# Side-chain swaps in a minibinder for a Rhizobiaceae response regulator

The target is a Rhizobiaceae response regulator with CheY-like receiver, AAA-type ATPase and DNA-binding domains.

Target sequence, possibly a single domain: MLTNVTRRRLATEAMNQRVMIVEDEFLIALDVAETIEAMGLKVAGFANARKHALALAAYADIALVDVNLSDGRTGPEIGRELAEQYGITVVFMTGNPDDVEAGVKGSLGVLTKPVMPDVVEKTIDYAVANRLGGMAIVPRELKVFPQNH

Starting binder sequence: MKKNKLRIKVKEKYLLQFLENNGTDAENEEEKGIAMFEFIFSYLPEEEKKKVDKNGIEIELEKEDGFAYLTLDMDEKSYIIFVKLLKEYRIKFR

Folding the sequences together gives this model.
């Protein structure tokens, strides 16, 4: 049973979650960032390549990662590294969901682009709950990877 | 011919990070405005890029209170094209 102090602390921790956006498309990244900020969460920054994502990793809790970036199909490896090496909760975004069907250990799932603001919001709510041990509804639009581990 | 203006608001830190991530050498507000415009222009399909007179677009970037405001002044044909693009990506503009 949660006390009022415990509930306030969990709500504060949720508001302190920081989201990295690994996306090389300027307009998409801006739209996603506006949604995250409207939720009262923090944007850790933008990355469009592995080196930028790793530079932000210490400042992020959640990452939205595009599978295809300007230097090729590098998103899956970036997401894997963020999740495994930094404990970041990763959600992929892709125009072709078949590209990530196998799943990446430690990632939550994949969204199919274009990703509407309400879907971003629901997905981030789910990611926050996942990190803090809370309960949230899995968005229908989020293709969740099998959890056999 | 009557020109049309679009004004796009973005946090300055987001613009600066995109410039850095793309290795863009922009040292003043004029160059940053041109770079931001080029990011947006690159999203147009090739057939629509051909319809836009880039040299006829007046570009101004202003910063205030941690925000960058990109103003694009263009002909009506280009305006319609960019309005469609910004609406498609849900980018707020005036």

All structures and effects on binding here are computed predictions, not measurements.

## 1. Lysine 11 to threonine

Binder Lys11, on the first strand, forms a salt bridge with target Glu37. In the modelled complex, the threonine mutant is predicted to bind less favorably than the starting design.

Thr11 only grazes Glu37, and the lost charge pair probably explains the decline. The starting sequence remains the working design.

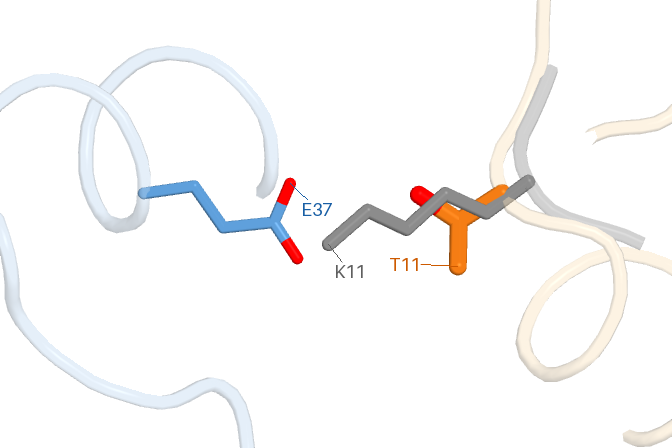
Lysine 11 (gray) to threonine (orange), beside target Glu37 (blue). Throughout, dashed lines are the polar contacts of just the one model drawn; the text counts only contacts that most of the models share.

## 2. Tyrosine 14 to tryptophan

On the binder's first helix, Tyr14 touches target Leu30, Ala33, Val43 and Phe46 and hydrogen-bonds to Glu37. Given tryptophan, the mutant is expected to surpass the working design in binding, and the swap is kept.

Trp14 gives up the hydrogen bond and Leu30 but reaches target Glu34, which loses its salt bridge with binder Lys92. The broader ring's packing apparently outweighs these losses.

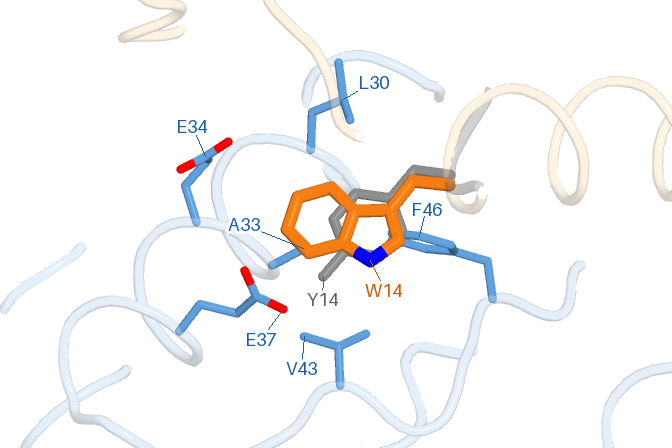
Tyrosine 14 to tryptophan, with target Leu30, Ala33, Glu34, Glu37, Val43 and Phe46.

## 3. Isoleucine 91 to histidine

Ile91, in the binder's closing loop, rests against target Leu27. With histidine there, the binder is expected to bind far less tightly.

His91 makes no lasting contact and the binder shifts, losing contacts elsewhere, including that of its Trp14 with target Val43. A polar ring probably suits this hydrophobic spot poorly.

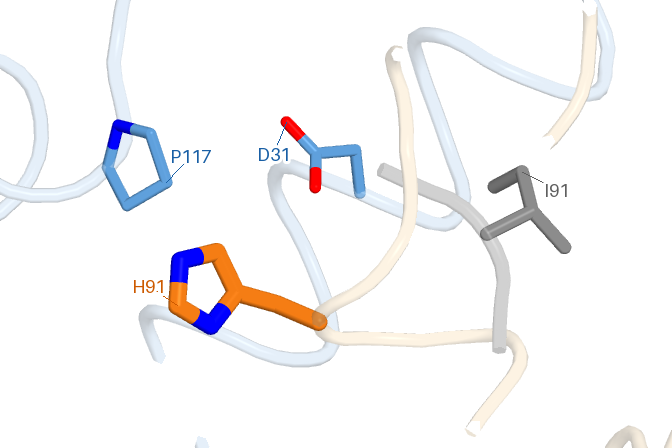
Isoleucine 91 to histidine, with the old binder overlaid on the new pose, near target Asp31 and Pro117.

## 4. Phenylalanine 18 to leucine

Binder Phe18, on the first helix, lies against target Phe26. Next to the working design, the leucine mutant is predicted to bind much worse.

The mutant cannot be placed reliably on the target, so its contacts are unknown. The aromatic ring may be needed to seat the helix.

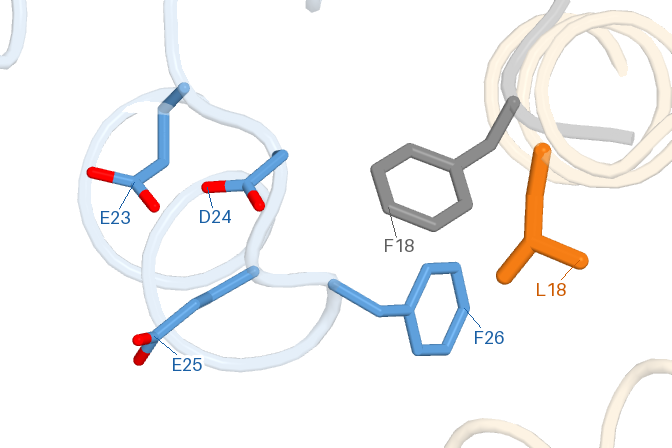
Phenylalanine 18 to leucine, overlaid on the earlier pose, with target Glu23, Asp24, Glu25 and Phe26.

## 5. Phenylalanine 39 to aspartate

Binder Phe39 meets target Phe26 from the second helix. In simulations, the aspartate mutant is predicted to bind about as favorably as the working design, which stays unchanged.

Asp39 hardly reaches Phe26. New polar contacts elsewhere, including a restored salt bridge from binder Lys92 to target Glu34, may offset the lost packing.

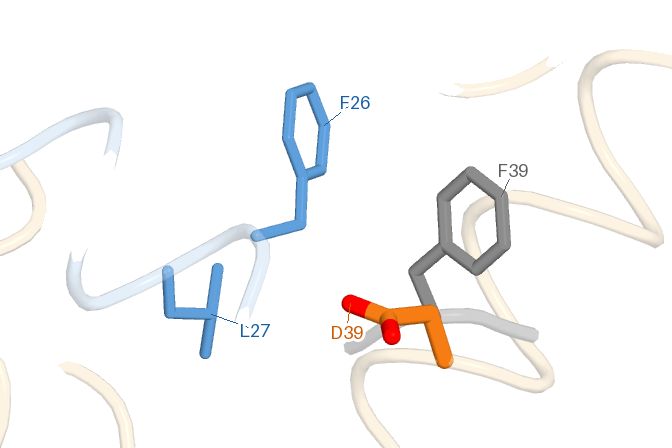
Phenylalanine 39 to aspartate, with target Phe26 and Leu27.

## 6. Asparagine 21 to tyrosine

Binder Asn21, on the first helix, hydrogen-bonds to the target's Phe46 backbone and Asn48, and touches His52. Given tyrosine, predicted binding falls far short of the working design's.

Tyr21 keeps the Phe46 bond and spreads over target Ala47, Asn48 and His52, but the Asn48 bond disappears. Its bulk may disturb a close polar fit.

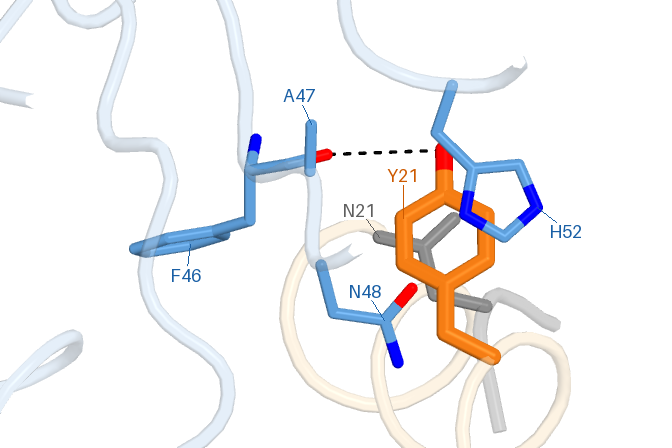
Asparagine 21 to tyrosine, with target Phe46, Ala47, Asn48 and His52.

## 7. Phenylalanine 39 to leucine

Binder Phe39 still leans on target Phe26. With leucine, the binder is expected to bind more tightly, and this mutant becomes the working design.

Leu39 preserves that contact, while binder Asn22 gains a hydrogen bond to target Asn48. The aspartate mutant also gains this bond, so leucine's advantage plausibly lies in retaining hydrophobic packing as well.

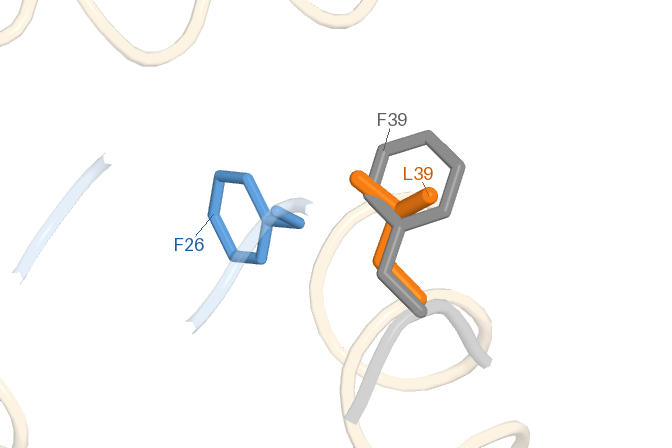
Phenylalanine 39 to leucine, beside target Phe26.

## 8. Glutamine 17 to methionine

Binder Gln17, on the first helix, lies over target Gly45 and Phe46, hydrogen-bonding to the latter's backbone. Compared with the working design, the methionine mutant is predicted to bind worse.

Met17 touches both residues but cannot donate that hydrogen bond, suggesting that the amide matters here.

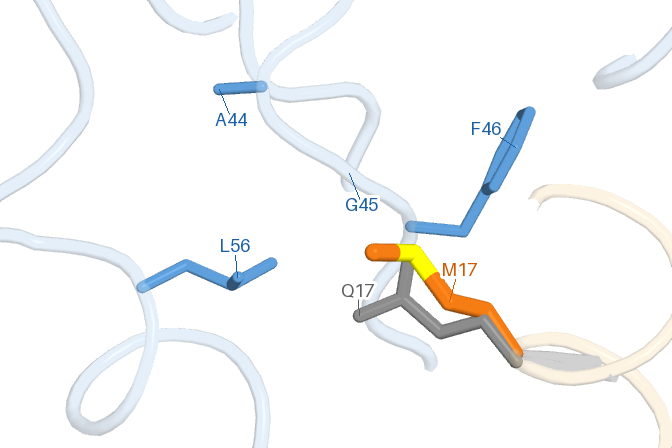
Glutamine 17 to methionine, with target Ala44, Gly45, Phe46 and Leu56.

## 9. Isoleucine 91 to methionine

Binder Ile91 contacts target Leu27. In the simulated complex, the methionine mutant is predicted to bind less favorably than the working design.

Met91 keeps Leu27 and adds target Leu30, while binder Tyr43 loses its hydrogen bond to the Leu27 backbone. Branched isoleucine may hold the loop more steadily than flexible methionine.

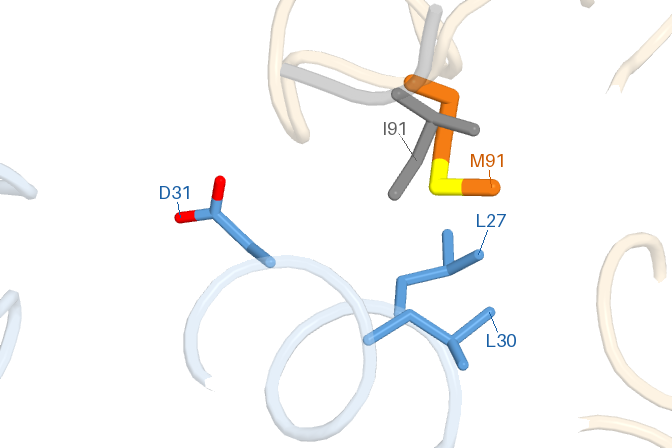
Isoleucine 91 to methionine, with target Leu27, Leu30 and Asp31.

## 10. Arginine 90 to tryptophan

In the binder's closing loop, Arg90 forms a salt bridge with target Asp31 and touches Met116 and Pro117. Given tryptophan, the mutant is expected to fall far behind the working design in binding.

Trp90 touches all three residues but is uncharged, which points to the missing salt bridge.

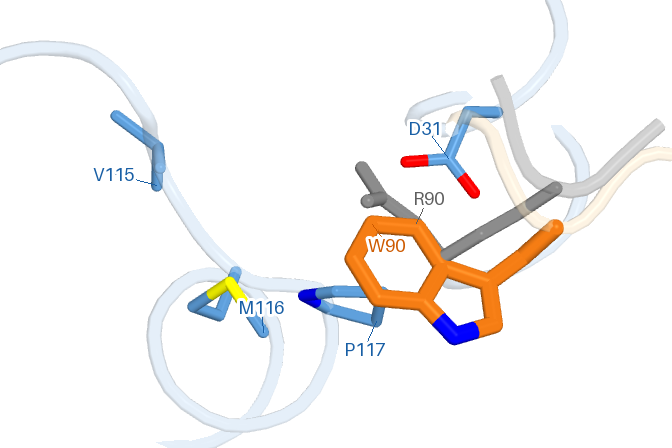
Arginine 90 to tryptophan, with target Asp31, Val115, Met116 and Pro117.

## 11. Arginine 90 to methionine

This swap puts a slender, neutral chain where binder Arg90 pairs with target Asp31. With methionine, the binder is expected to bind much less tightly.

Met90 retains target Met116 and Pro117 but leaves Asp31. Two differently shaped neutral residues both fare badly, strengthening the case for positive charge.

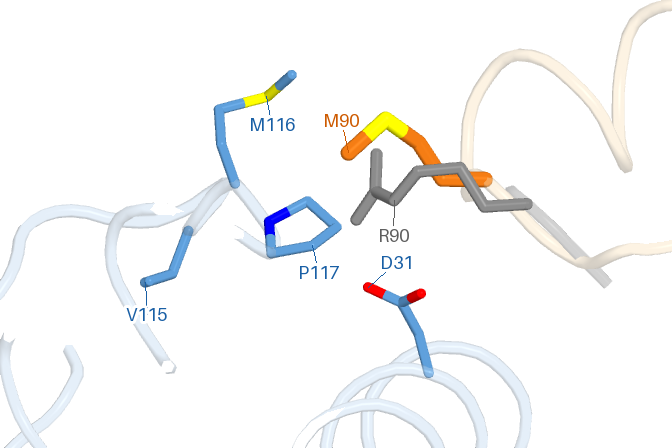
Arginine 90 to methionine, with target Asp31, Val115, Met116 and Pro117.

## 12. Tryptophan 14 to tyrosine

Binder Trp14 covers target Ala33, Glu34, Glu37, Val43 and Phe46. Next to the working design, the tyrosine mutant has worse predicted binding.

Tyr14 recovers target Leu30 and the Glu37 hydrogen bond but loses Glu34. The larger ring again seems more valuable, now with binder Leu39 present.

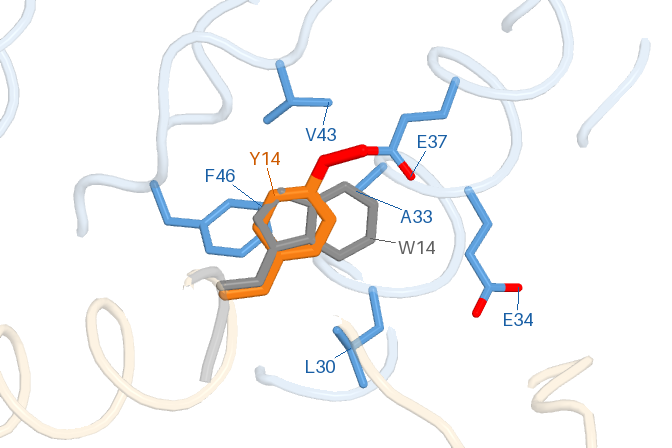
Tryptophan 14 to tyrosine, with target Leu30, Ala33, Glu34, Glu37, Val43 and Phe46.

## 13. Asparagine 21 to tryptophan

Binder Asn21 hydrogen-bonds to the target's Phe46 backbone and touches His52. In simulations, the tryptophan mutant is predicted to bind less favorably than the working design.

Trp21 bonds to His52 instead, and binder Asn22 loses its bond to target Asn48. As with tyrosine, a wider footprint apparently cannot repay the disturbed hydrogen bonding.

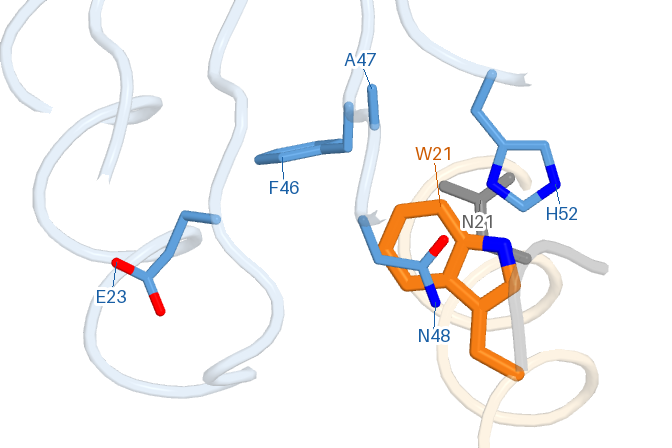
Asparagine 21 to tryptophan, with target Glu23, Phe46, Ala47, Asn48 and His52.

## 14. Tryptophan 14 to valine

Binder Trp14 spans the target's helix around Ala33 and its strand at Phe46. Given valine, expected binding drops far below the working design's.

Val14 reaches only Phe46 and is probably too short to cover this patch.

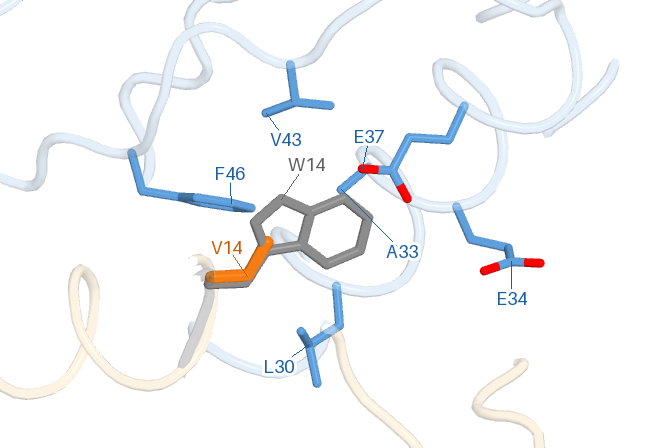
Tryptophan 14 to valine, with target Leu30, Ala33, Glu34, Glu37, Val43 and Phe46.

## 15. Leucine 39 to histidine

Binder Leu39 sits against target Phe26. With histidine, the binder is expected to bind less tightly.

His39 still touches Phe26 and adds a hydrogen bond to its backbone, but binder Leu15 and Met36 lose contact with it. Loosening this hydrophobic cluster likely costs more than the bond returns.

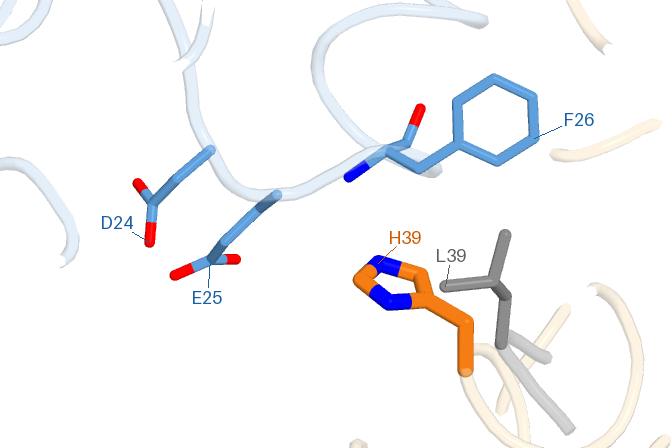
Leucine 39 to histidine, with target Asp24, Glu25 and Phe26.

## 16. Tyrosine 89 to leucine

Binder Tyr89, on the fourth helix, covers target Leu27 and Ile28. Against the working design, the leucine mutant is predicted to bind far worse.

Leu89 keeps only Leu27, suggesting that the ring's reach is needed to cover both.

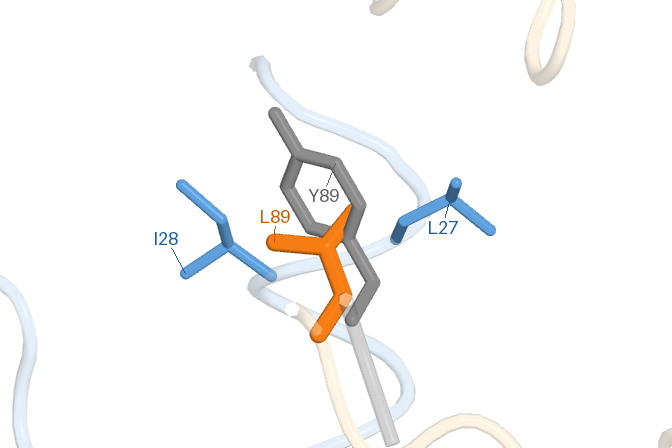
Tyrosine 89 to leucine, with target Leu27 and Ile28.

## 17. Glutamate 58 to lysine

Binder Glu58, on the second strand, has no persistent target contact. In the modelled complex, the lysine mutant is expected to bind about as favorably as the working design.

Lys58 also finds no partner, presumably why reversing the charge matters little. The swap is not kept.

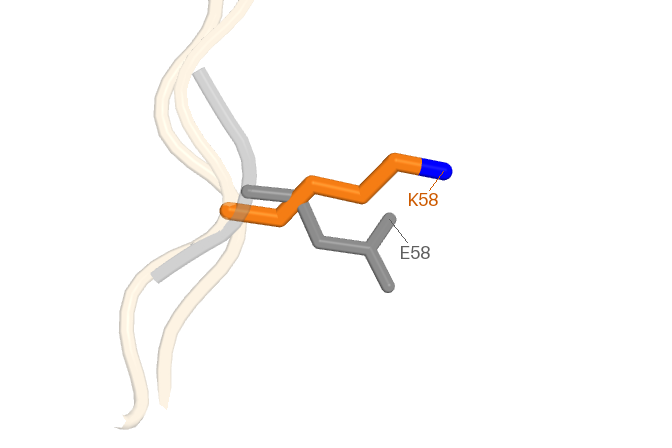
Glutamate 58 to lysine, with no target residue near enough to draw.

## 18. Tyrosine 43 to serine

Binder Tyr43, on the second helix, touches target Glu25 and Leu27, hydrogen-bonding to Glu25 and the backbones of Phe26 and Leu27. Given serine, the mutant is expected to outdo the working design in binding, and it is kept.

Ser43 touches only Leu27, without those bonds, and binder Ile40 now reaches Leu27 too. A smaller residue may let the helix settle closer, though the contacts do not fully explain the gain.

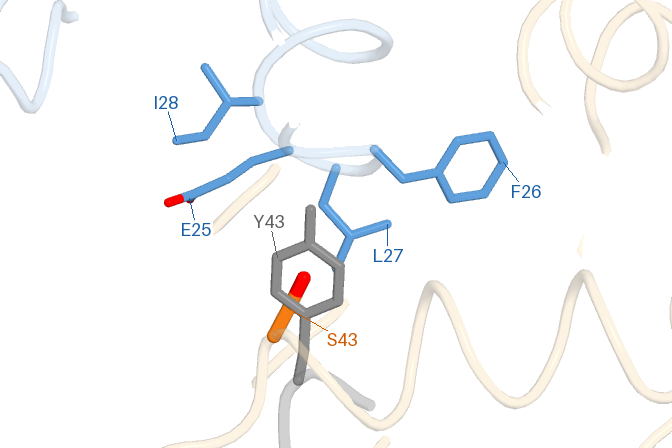
Tyrosine 43 to serine, with target Glu25, Phe26, Leu27 and Ile28.

## What this target wants from a binder

The best design combines tyrosine 14 to tryptophan, phenylalanine 39 to leucine and tyrosine 43 to serine. It is predicted to bind far better than the start, with a confidently modelled interface.

Final sequence: MKKNKLRIKVKEKWLLQFLENNGTDAENEEEKGIAMFELIFSSLPEEEKKKVDKNGIEIELEKEDGFAYLTLDMDEKSYIIFVKLLKEYRIKFR

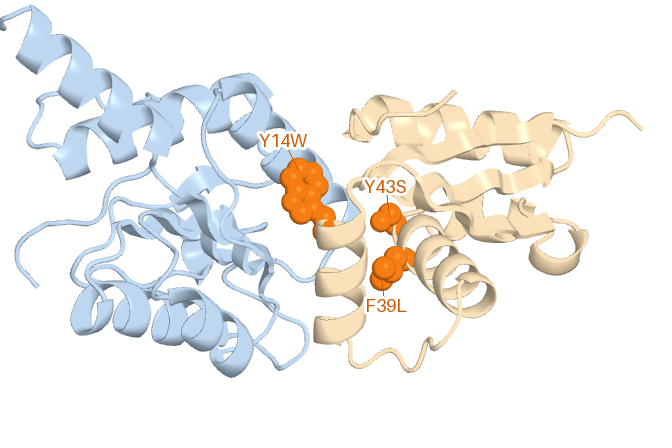
The final complex, with the target pale blue, the binder pale orange and the changed side chains as orange spheres.

The predictions favor a hydrophobic cover over target Phe26, Leu27 and Ile28, built from the binder's aromatic Phe18 and Tyr89 and aliphatic Leu39 and Ile91, with a small serine at 43. At binder position 14, they prefer tryptophan's broad ring.

Around this core, they favor positive binder residues at 11 and 90, facing target Glu37 and Asp31, and amides at 17 and 21 that bond to the target's Phe46 backbone. They argue against neutralizing those charges, shrinking the rings at binder positions 14, 18 or 89, placing bulky aromatics at 21, or using histidine at 39 or 91.